Designing a nanobody against a DUF4165 protein from Idiomarina

The nanobody covers a surface made mostly of beta strands, where hydrophobic side chains lie among charged ones. That surface belongs to the target, a DUF4165 domain-containing protein from Idiomarina. All structures and outcomes here come from comparing computed models, and none is measured.

Target sequence: MNINFKASVAVLGLLASLPSIAAETFHVASSIYQNGELVESPVMIVEADKKAYMTIGDDFSYELTVSPNADQTVQVKTALTVNQVSASPVLTVAYDKQASVEVGKTKLTVRVNQYNGS

Starting nanobody: QVQLQESGGGLVQPGGSLRLSCAASGFTFSSYIMNWVRQAPGEGREWVSSISRDGREKYYADSVKGRFTIARDNVKNTLYLLMDSLKSDDTAVYYCARSPEIPPHVPELLESWGQGTQVTVSS

Folding the sequences together gives this model.
Amino acid sequence: MNINFKASVAVLGLLASLPSIAAETFHVASSIYQNGELVESPVMIVEADKKAYMTIGDDFSYELTVSPNADQTVQVKTALTVNQVSASPVLTVAYDKQASVEVGKTKLTVRVNQYNGS
Amino acid sequence: QVQLQESGGGLVQPGGSLRLSCAASGFTFSSYIMNWVRQAPGEGREWVSSISRDGREKYYADSVKGRFTIARDNVKNTLYLLMDSLKSDDTAVYYCARSPEIPPHVPELLESWGQGTQVTVSS
Repeated sequence: MNINFKASVAVLGLLASLPSIAAETFHVASSIYQNGELVESPVMIVEADKKAYMTIGDDFSYELTVSPNADQTVQVKTALTVNQVSASPVLTVAYDKQASVEVGKTKLTVRVNQYNGS
Repeated sequence: QVQLQESGGGLVQPGGSLRLSCAASGFTFSSYIMNWVRQAPGEGREWVSSISRDGREKYYADSVKGRFTIARDNVKNTLYLLMDSLKSDDTAVYYCARSPEIPPHVPELLESWGQGTQVTVSS
């Protein structure tokens, strides 16, 4: 009888001791403007600290990495190429707040929310 | 009813190329985001690439960026993955899957998986 209890406790203890470093997932809504005109408005679901990359045709590419901070903000590192004009803006934004940055001809706006797909 | 069938896998040397196809039937193909996912032996599923309904937006994992190209043909109801500069780490069974959500999602939300096609990269 004691052996069965110890085996059951060990199994439960093992399950309860798993640390959760499950990758946080973010919903990132972006708007990219060039010369004041909206070019594209991609939406991406990305895992924390993993680079995501997308293209539209031969003239648009967009790369981003979302890194959460301890203070309920995220850093969004991006690389954009629009019609052979490149920019690499970095933003820090609170969840569900829009942030914008202009680099030369290019404006990027982002809104980031936590996303927990099961 | 929903059917997805992958083909085009095989054995290839490092640096080689393959083109995978996924034939779709039993649903309105052009109404779904389409995805490639791979699974190496003893590993979990890894999302590889996604493509929007109209084929304009193409998304890639960093591990395949610049080497793989996703495409779709909504007339032929076929999804493609063009794989260049293949590495041993690309060895896996490759699956196509659809997703009903507009933005790309993590692999857990993908549905209607095909049978898979084996890609083996070895010298």

Residues are numbered sequentially along each chain, without an antibody numbering scheme. At the start, the binder's CDR2 and the adjoining framework lie along target Tyr53 to Ile56, while CDR3 reaches target Ile45 and Tyr115. Each variant is built on the best design so far and compared with it.

Q: What does E57D+H105I+E108Y do to the starting design?

A: It is predicted to weaken binding and is dropped. Binder Glu57 in CDR2 originally rests on target Met54 and Ile56, near the like charge of Glu40. In CDR3, His105 touches target Ile45 and Glu108 has no steady partner. Aspartate keeps the negative charge with less reach, but the variant has no reliable pose, and no single change can be blamed.

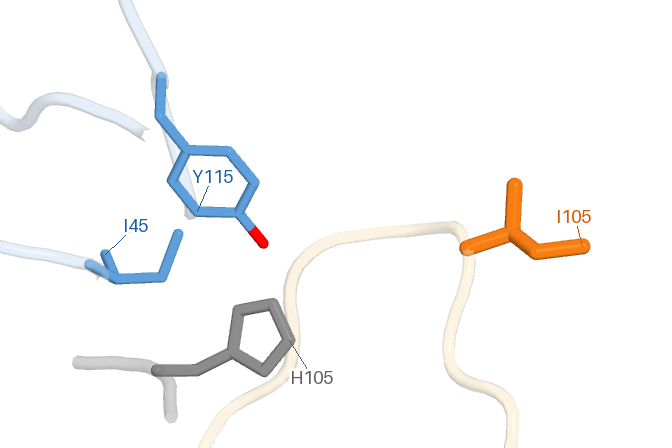
H105I overlaid on the earlier pose, with the old side chain gray, the new one orange, and target Ile45 and Tyr115 blue. The close-ups each come from a single predicted structure, whose polar contacts are dashed; the description keeps to bonds found in a majority of the models.

Q: How does E57R fare?

A: Predicted binding is improved, and the change is carried forward. Binder Arg57 still lies against target Met54 and Ile56 and now forms a salt bridge with Glu40. Turning repulsion into attraction probably explains the gain. Among other shifts, binder Ile102 picks up target Val43 and binder Asp62 hydrogen-bonds to target Tyr53, while binder Lys65 loses its salt bridge to target Glu63.

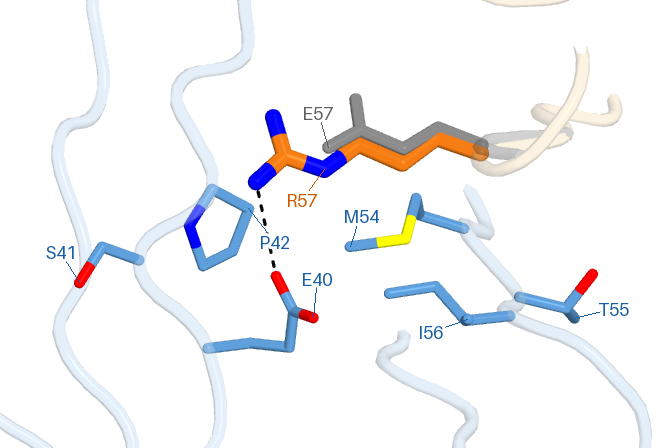
E57R beside target Glu40, Met54 and Ile56, with the old binder overlaid on the new pose.

Q: What follows from K58S+Y59M+I102V?

A: The variant is far less likely to bind, by the model, and is set aside. Before these changes, binder Lys58 shares a backbone hydrogen bond with target Thr55, binder Tyr59 rests on target Met44 and Met54, and CDR3 Ile102 covers target Val43, Met44 and Ile45. Smaller side chains may leave this hydrophobic patch underfilled, though the new pose is too uncertain to tell.

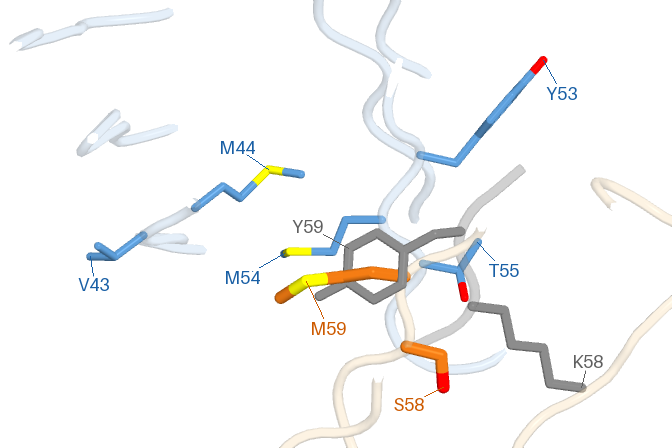
K58S+Y59M near target Met44, Met54 and Thr55.

Q: And Y59Q+I102L+P107Q?

A: Predicted binding falls sharply, with no dependable pose. Glutamine removes the binder's aromatic ring from the two target methionines, and leucine alters the branching that meets target Val43 to Ile45. Binder Pro107 has no steady contact but may shape CDR3. Any of the three changes could contribute, and none is kept.

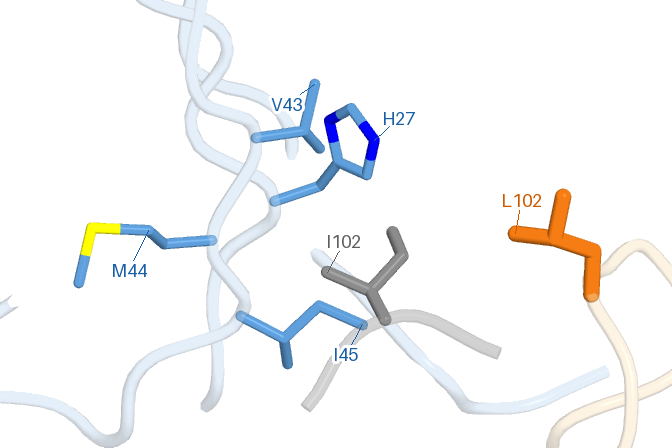
I102L overlaid on the earlier pose, near target Val43, Met44 and Ile45.

Q: What does K58Q do alone?

A: It is expected to hurt greatly, and the model cannot place the binder with confidence. The contacts do not explain this, since binder Lys58 holds target Thr55 through its backbone, which glutamine could also do. Lysine stays.

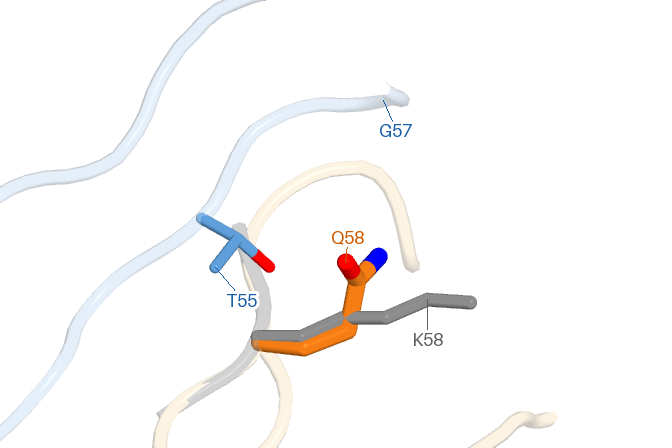
K58Q overlaid on the earlier pose, near target Thr55 and Gly57.

Q: How does R56H, also in CDR2, compare?

A: It is predicted to weaken binding severely. Binder Arg56 forms a salt bridge with target Glu40, whereas the variant finds no trustworthy pose. Histidine is shorter and mostly neutral, so it probably cannot replace that pairing.

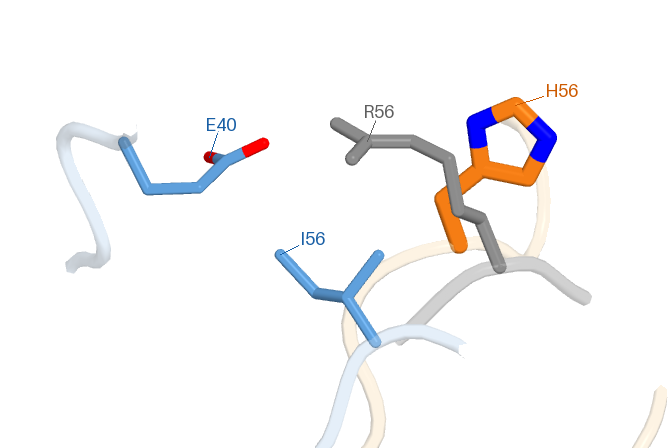
R56H with target Glu40 and Ile56.

Q: What about K58H+Y59L+P107V?

A: These changes are expected to reduce affinity greatly and are discarded. With the pose uncertain, neither the backbone bond from binder position 58 to target Thr55 nor the methionine packing of position 59 can be traced. Leucine may be a poor substitute for a flat ring, but the loss of binder Lys58 or Pro107 could also matter.

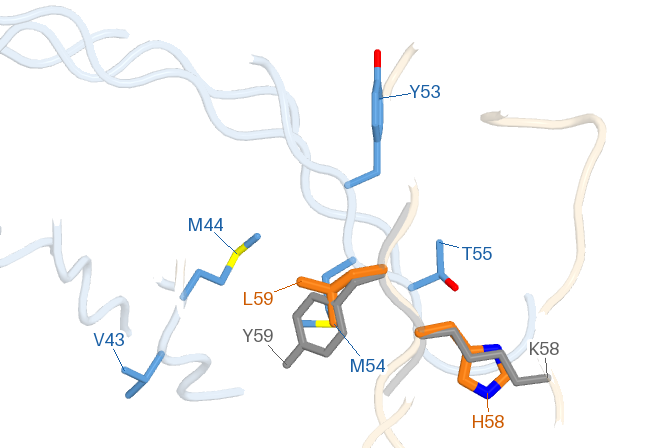
K58H+Y59L overlaid on the earlier pose, near target Met44, Met54 and Thr55.

Q: What happens with R56M?

A: Predicted binding is much reduced, and no clear pose emerges. Methionine is long and flexible like arginine but offers target Glu40 no charge. Together with the histidine result, this suggests that the salt bridge is what counts, and binder Arg56 remains.

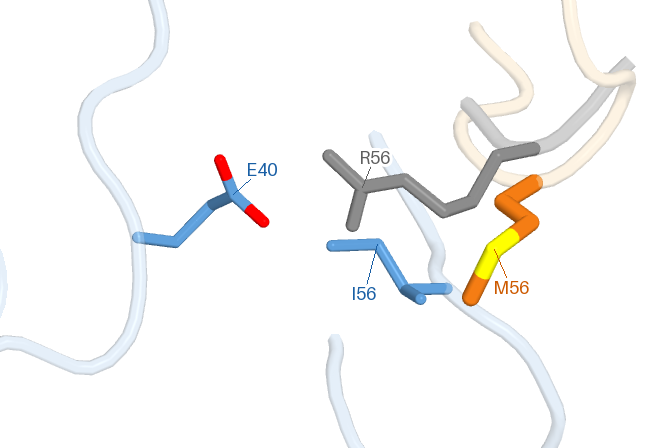
R56M with target Glu40 and Ile56.

Q: Where does R56W+R57V+E108M lead?

A: By the model, this variant is much less likely to bind, and its placement is unreliable. Both binder arginines that pair with target Glu40 become uncharged, a plausible cause, while binder Glu108 has no steady contact to lose. The best design so far still carries only E57R.

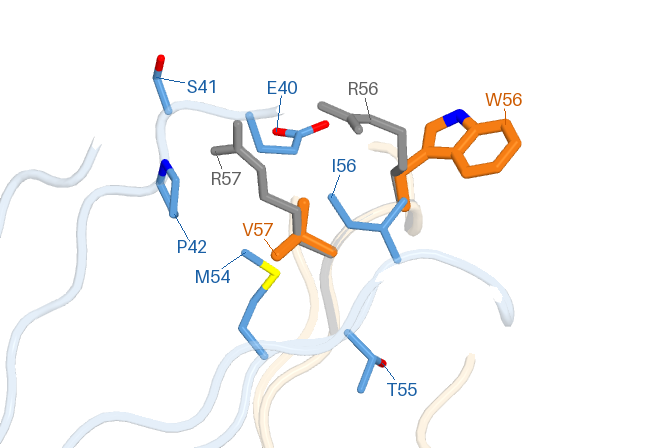
R56W+R57V overlaid on the earlier pose, near target Glu40, Met54 and Ile56.

Q: What is the effect of Y59V by itself?

A: It is expected to hurt badly, leaving no credible pose. A short, branched valine probably cannot span target Met44 and Met54 as binder Tyr59 does. Aromatic rings pack well against methionine, and the tyrosine is retained.

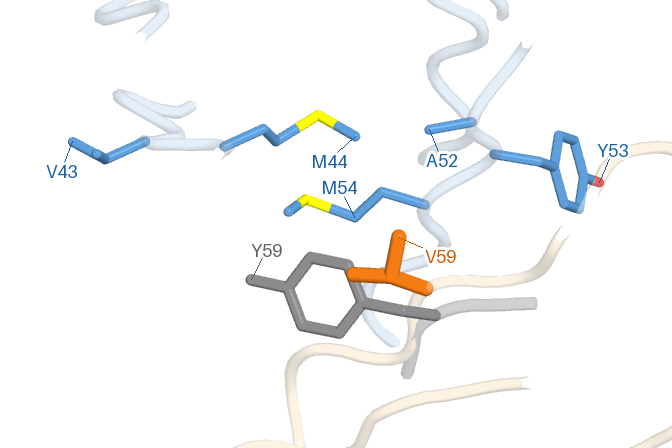
Y59V near target Met44, Tyr53 and Met54.

Q: How does P104V+V106I+E108S, all in CDR3, turn out?

A: It is predicted to strengthen binding and becomes the best design so far. Binder Val104 meets target Ile45, where proline has no steady contact. Binder Val106 only grazes target Thr25 and Glu47, but the larger Ile106 settles against Thr25 and Ile45. Binder Ser108, like the glutamate, has no regular partner. Binder Pro103 also gains a backbone hydrogen bond with target Ile45, and binder Leu109 reaches target Gly117. A closer fit around Ile45 is a likely reason, though the three changes cannot be separated.

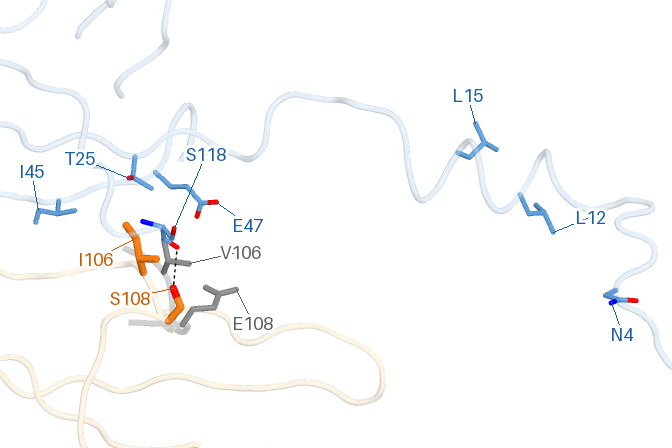
V106I+E108S with target Thr25, Ile45 and Glu47.

Q: What comes of R57Y+H105F+S108G?

A: Predicted binding is essentially unchanged, so the variant is not adopted. Binder Tyr57 trades the salt bridge to target Glu40 for a hydrogen bond and packing, and still covers Met54 and Ile56. Binder Phe105 keeps the histidine's contact with target Met44 and backbone bond to Ile45, adding Val46 and Ala52. Binder Gly108 makes no steady contact. In the framework, Lys65 regains target Glu63 while Asp62 leaves target Tyr53. Gains and losses may cancel.

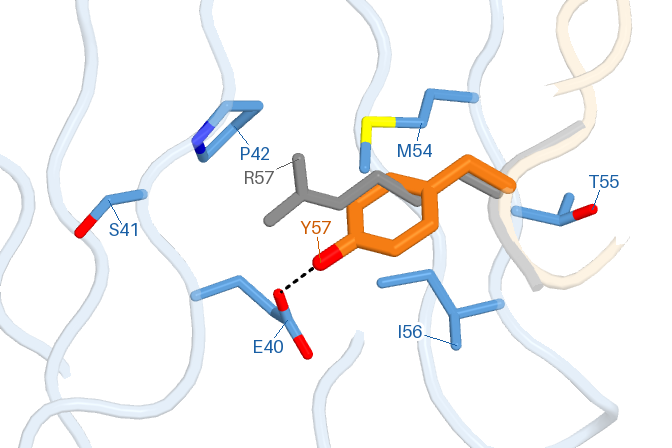
R57Y with target Glu40, Met54 and Ile56.

Q: And H105W alone?

A: It is expected to reduce affinity sharply, so histidine stays. Binder Trp105 touches target Ile45 and Val46 but gives up Met44 and the backbone bond to Ile45. Binder Pro103 loses its own bond to that residue, and binder Leu109 leaves target Tyr115 and Gly117. The bulky double ring seems to push CDR3 out of line with the strand.

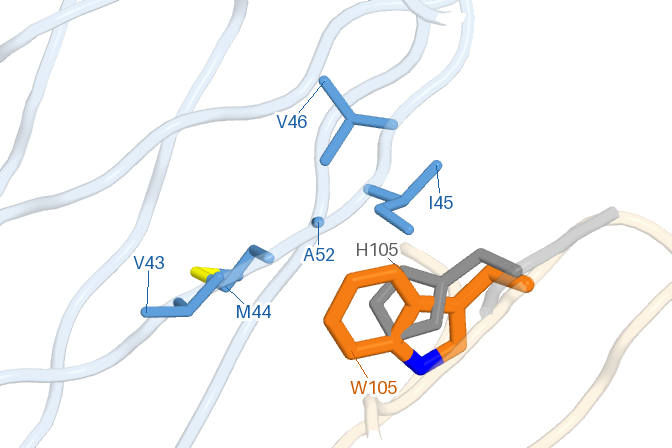
H105W near target Met44, Ile45 and Val46.

Q: What does P103F do?

A: It is expected to enhance affinity and is kept. In place of the proline's backbone bond to target Ile45, binder Phe103 packs against both Ile45 and Tyr115, plausibly burying more hydrophobic surface. The framework adjusts too: binder Asp62 and Lys65 form salt bridges with target Lys51 and Glu63 respectively, and binder Tyr60 packs against target Tyr53 as Asp62 leaves it. Binder Arg56 loses touch with target Ile56.

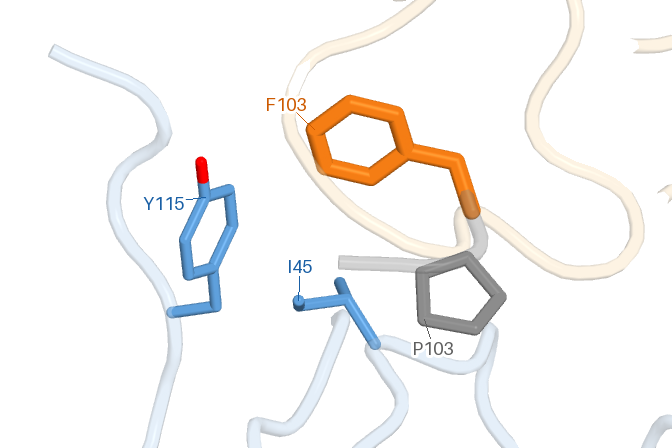
P103F beside target Ile45 and Tyr115, with the old binder overlaid on the new pose.

Q: How does R56Y+E101L+V104A fare?

A: Predicted binding is reduced, and the variant is dropped. Binder Tyr56 loses the salt bridge to target Glu40 and only brushes Thr55 to Gly57. In CDR3, Leu101 touches target Ile45 as the glutamate does. Binder Ala104 keeps its backbone bond to target Ile45 and its contact with Val46, and adds a backbone bond to Glu47, but no longer reaches Ala52. Binder Asp62 now merely touches target Lys51. The lost charge pairs are a likely cause, in keeping with the other changes at binder position 56.

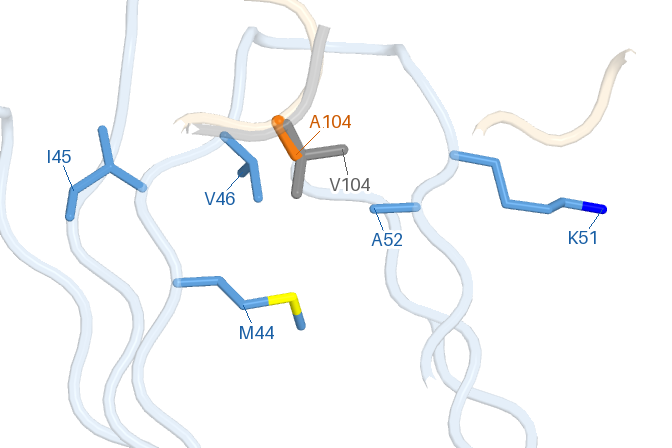
V104A near target Ile45, Val46 and Ala52.

The best design overall carries E57R+P103F+P104V+V106I+E108S. Its interface is modelled with confidence, and it is predicted to bind far better than the start.

Final nanobody: QVQLQESGGGLVQPGGSLRLSCAASGFTFSSYIMNWVRQAPGEGREWVSSISRDGRRKYYADSVKGRFTIARDNVKNTLYLLMDSLKSDDTAVYYCARSPEIFVHIPSLLESWGQGTQVTVSS

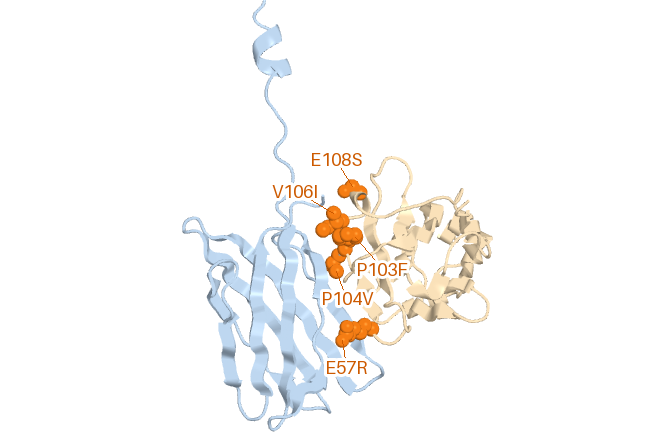
The final complex, with the target pale blue, the binder pale orange and the side chains that differ from the start as orange spheres.

Against this target, the predictions favor positive charge facing target Glu40. Every variant lacking binder Arg56 does worse. At binder position 57, arginine beats glutamate, and tyrosine is tolerated in one combination. The predictions also favor the binder's aromatic Tyr59 over target Met44 and Met54, flanked by Lys58 and Tyr60, whose backbones pair with the target strand. Framework Asp62 and Lys65 complement target Lys51 and Glu63.

In CDR3, the favored arrangement is hydrophobic side chains at positions 102, 103, 104 and 106, gathered around target Ile45, with the backbones of binder Ile102 and Val104 hydrogen-bonded to it. In the binder, the model argues against an uncharged residue at 56, an acid at 57, glutamine at 58, a smaller nonaromatic side chain at 59 and tryptophan at 105.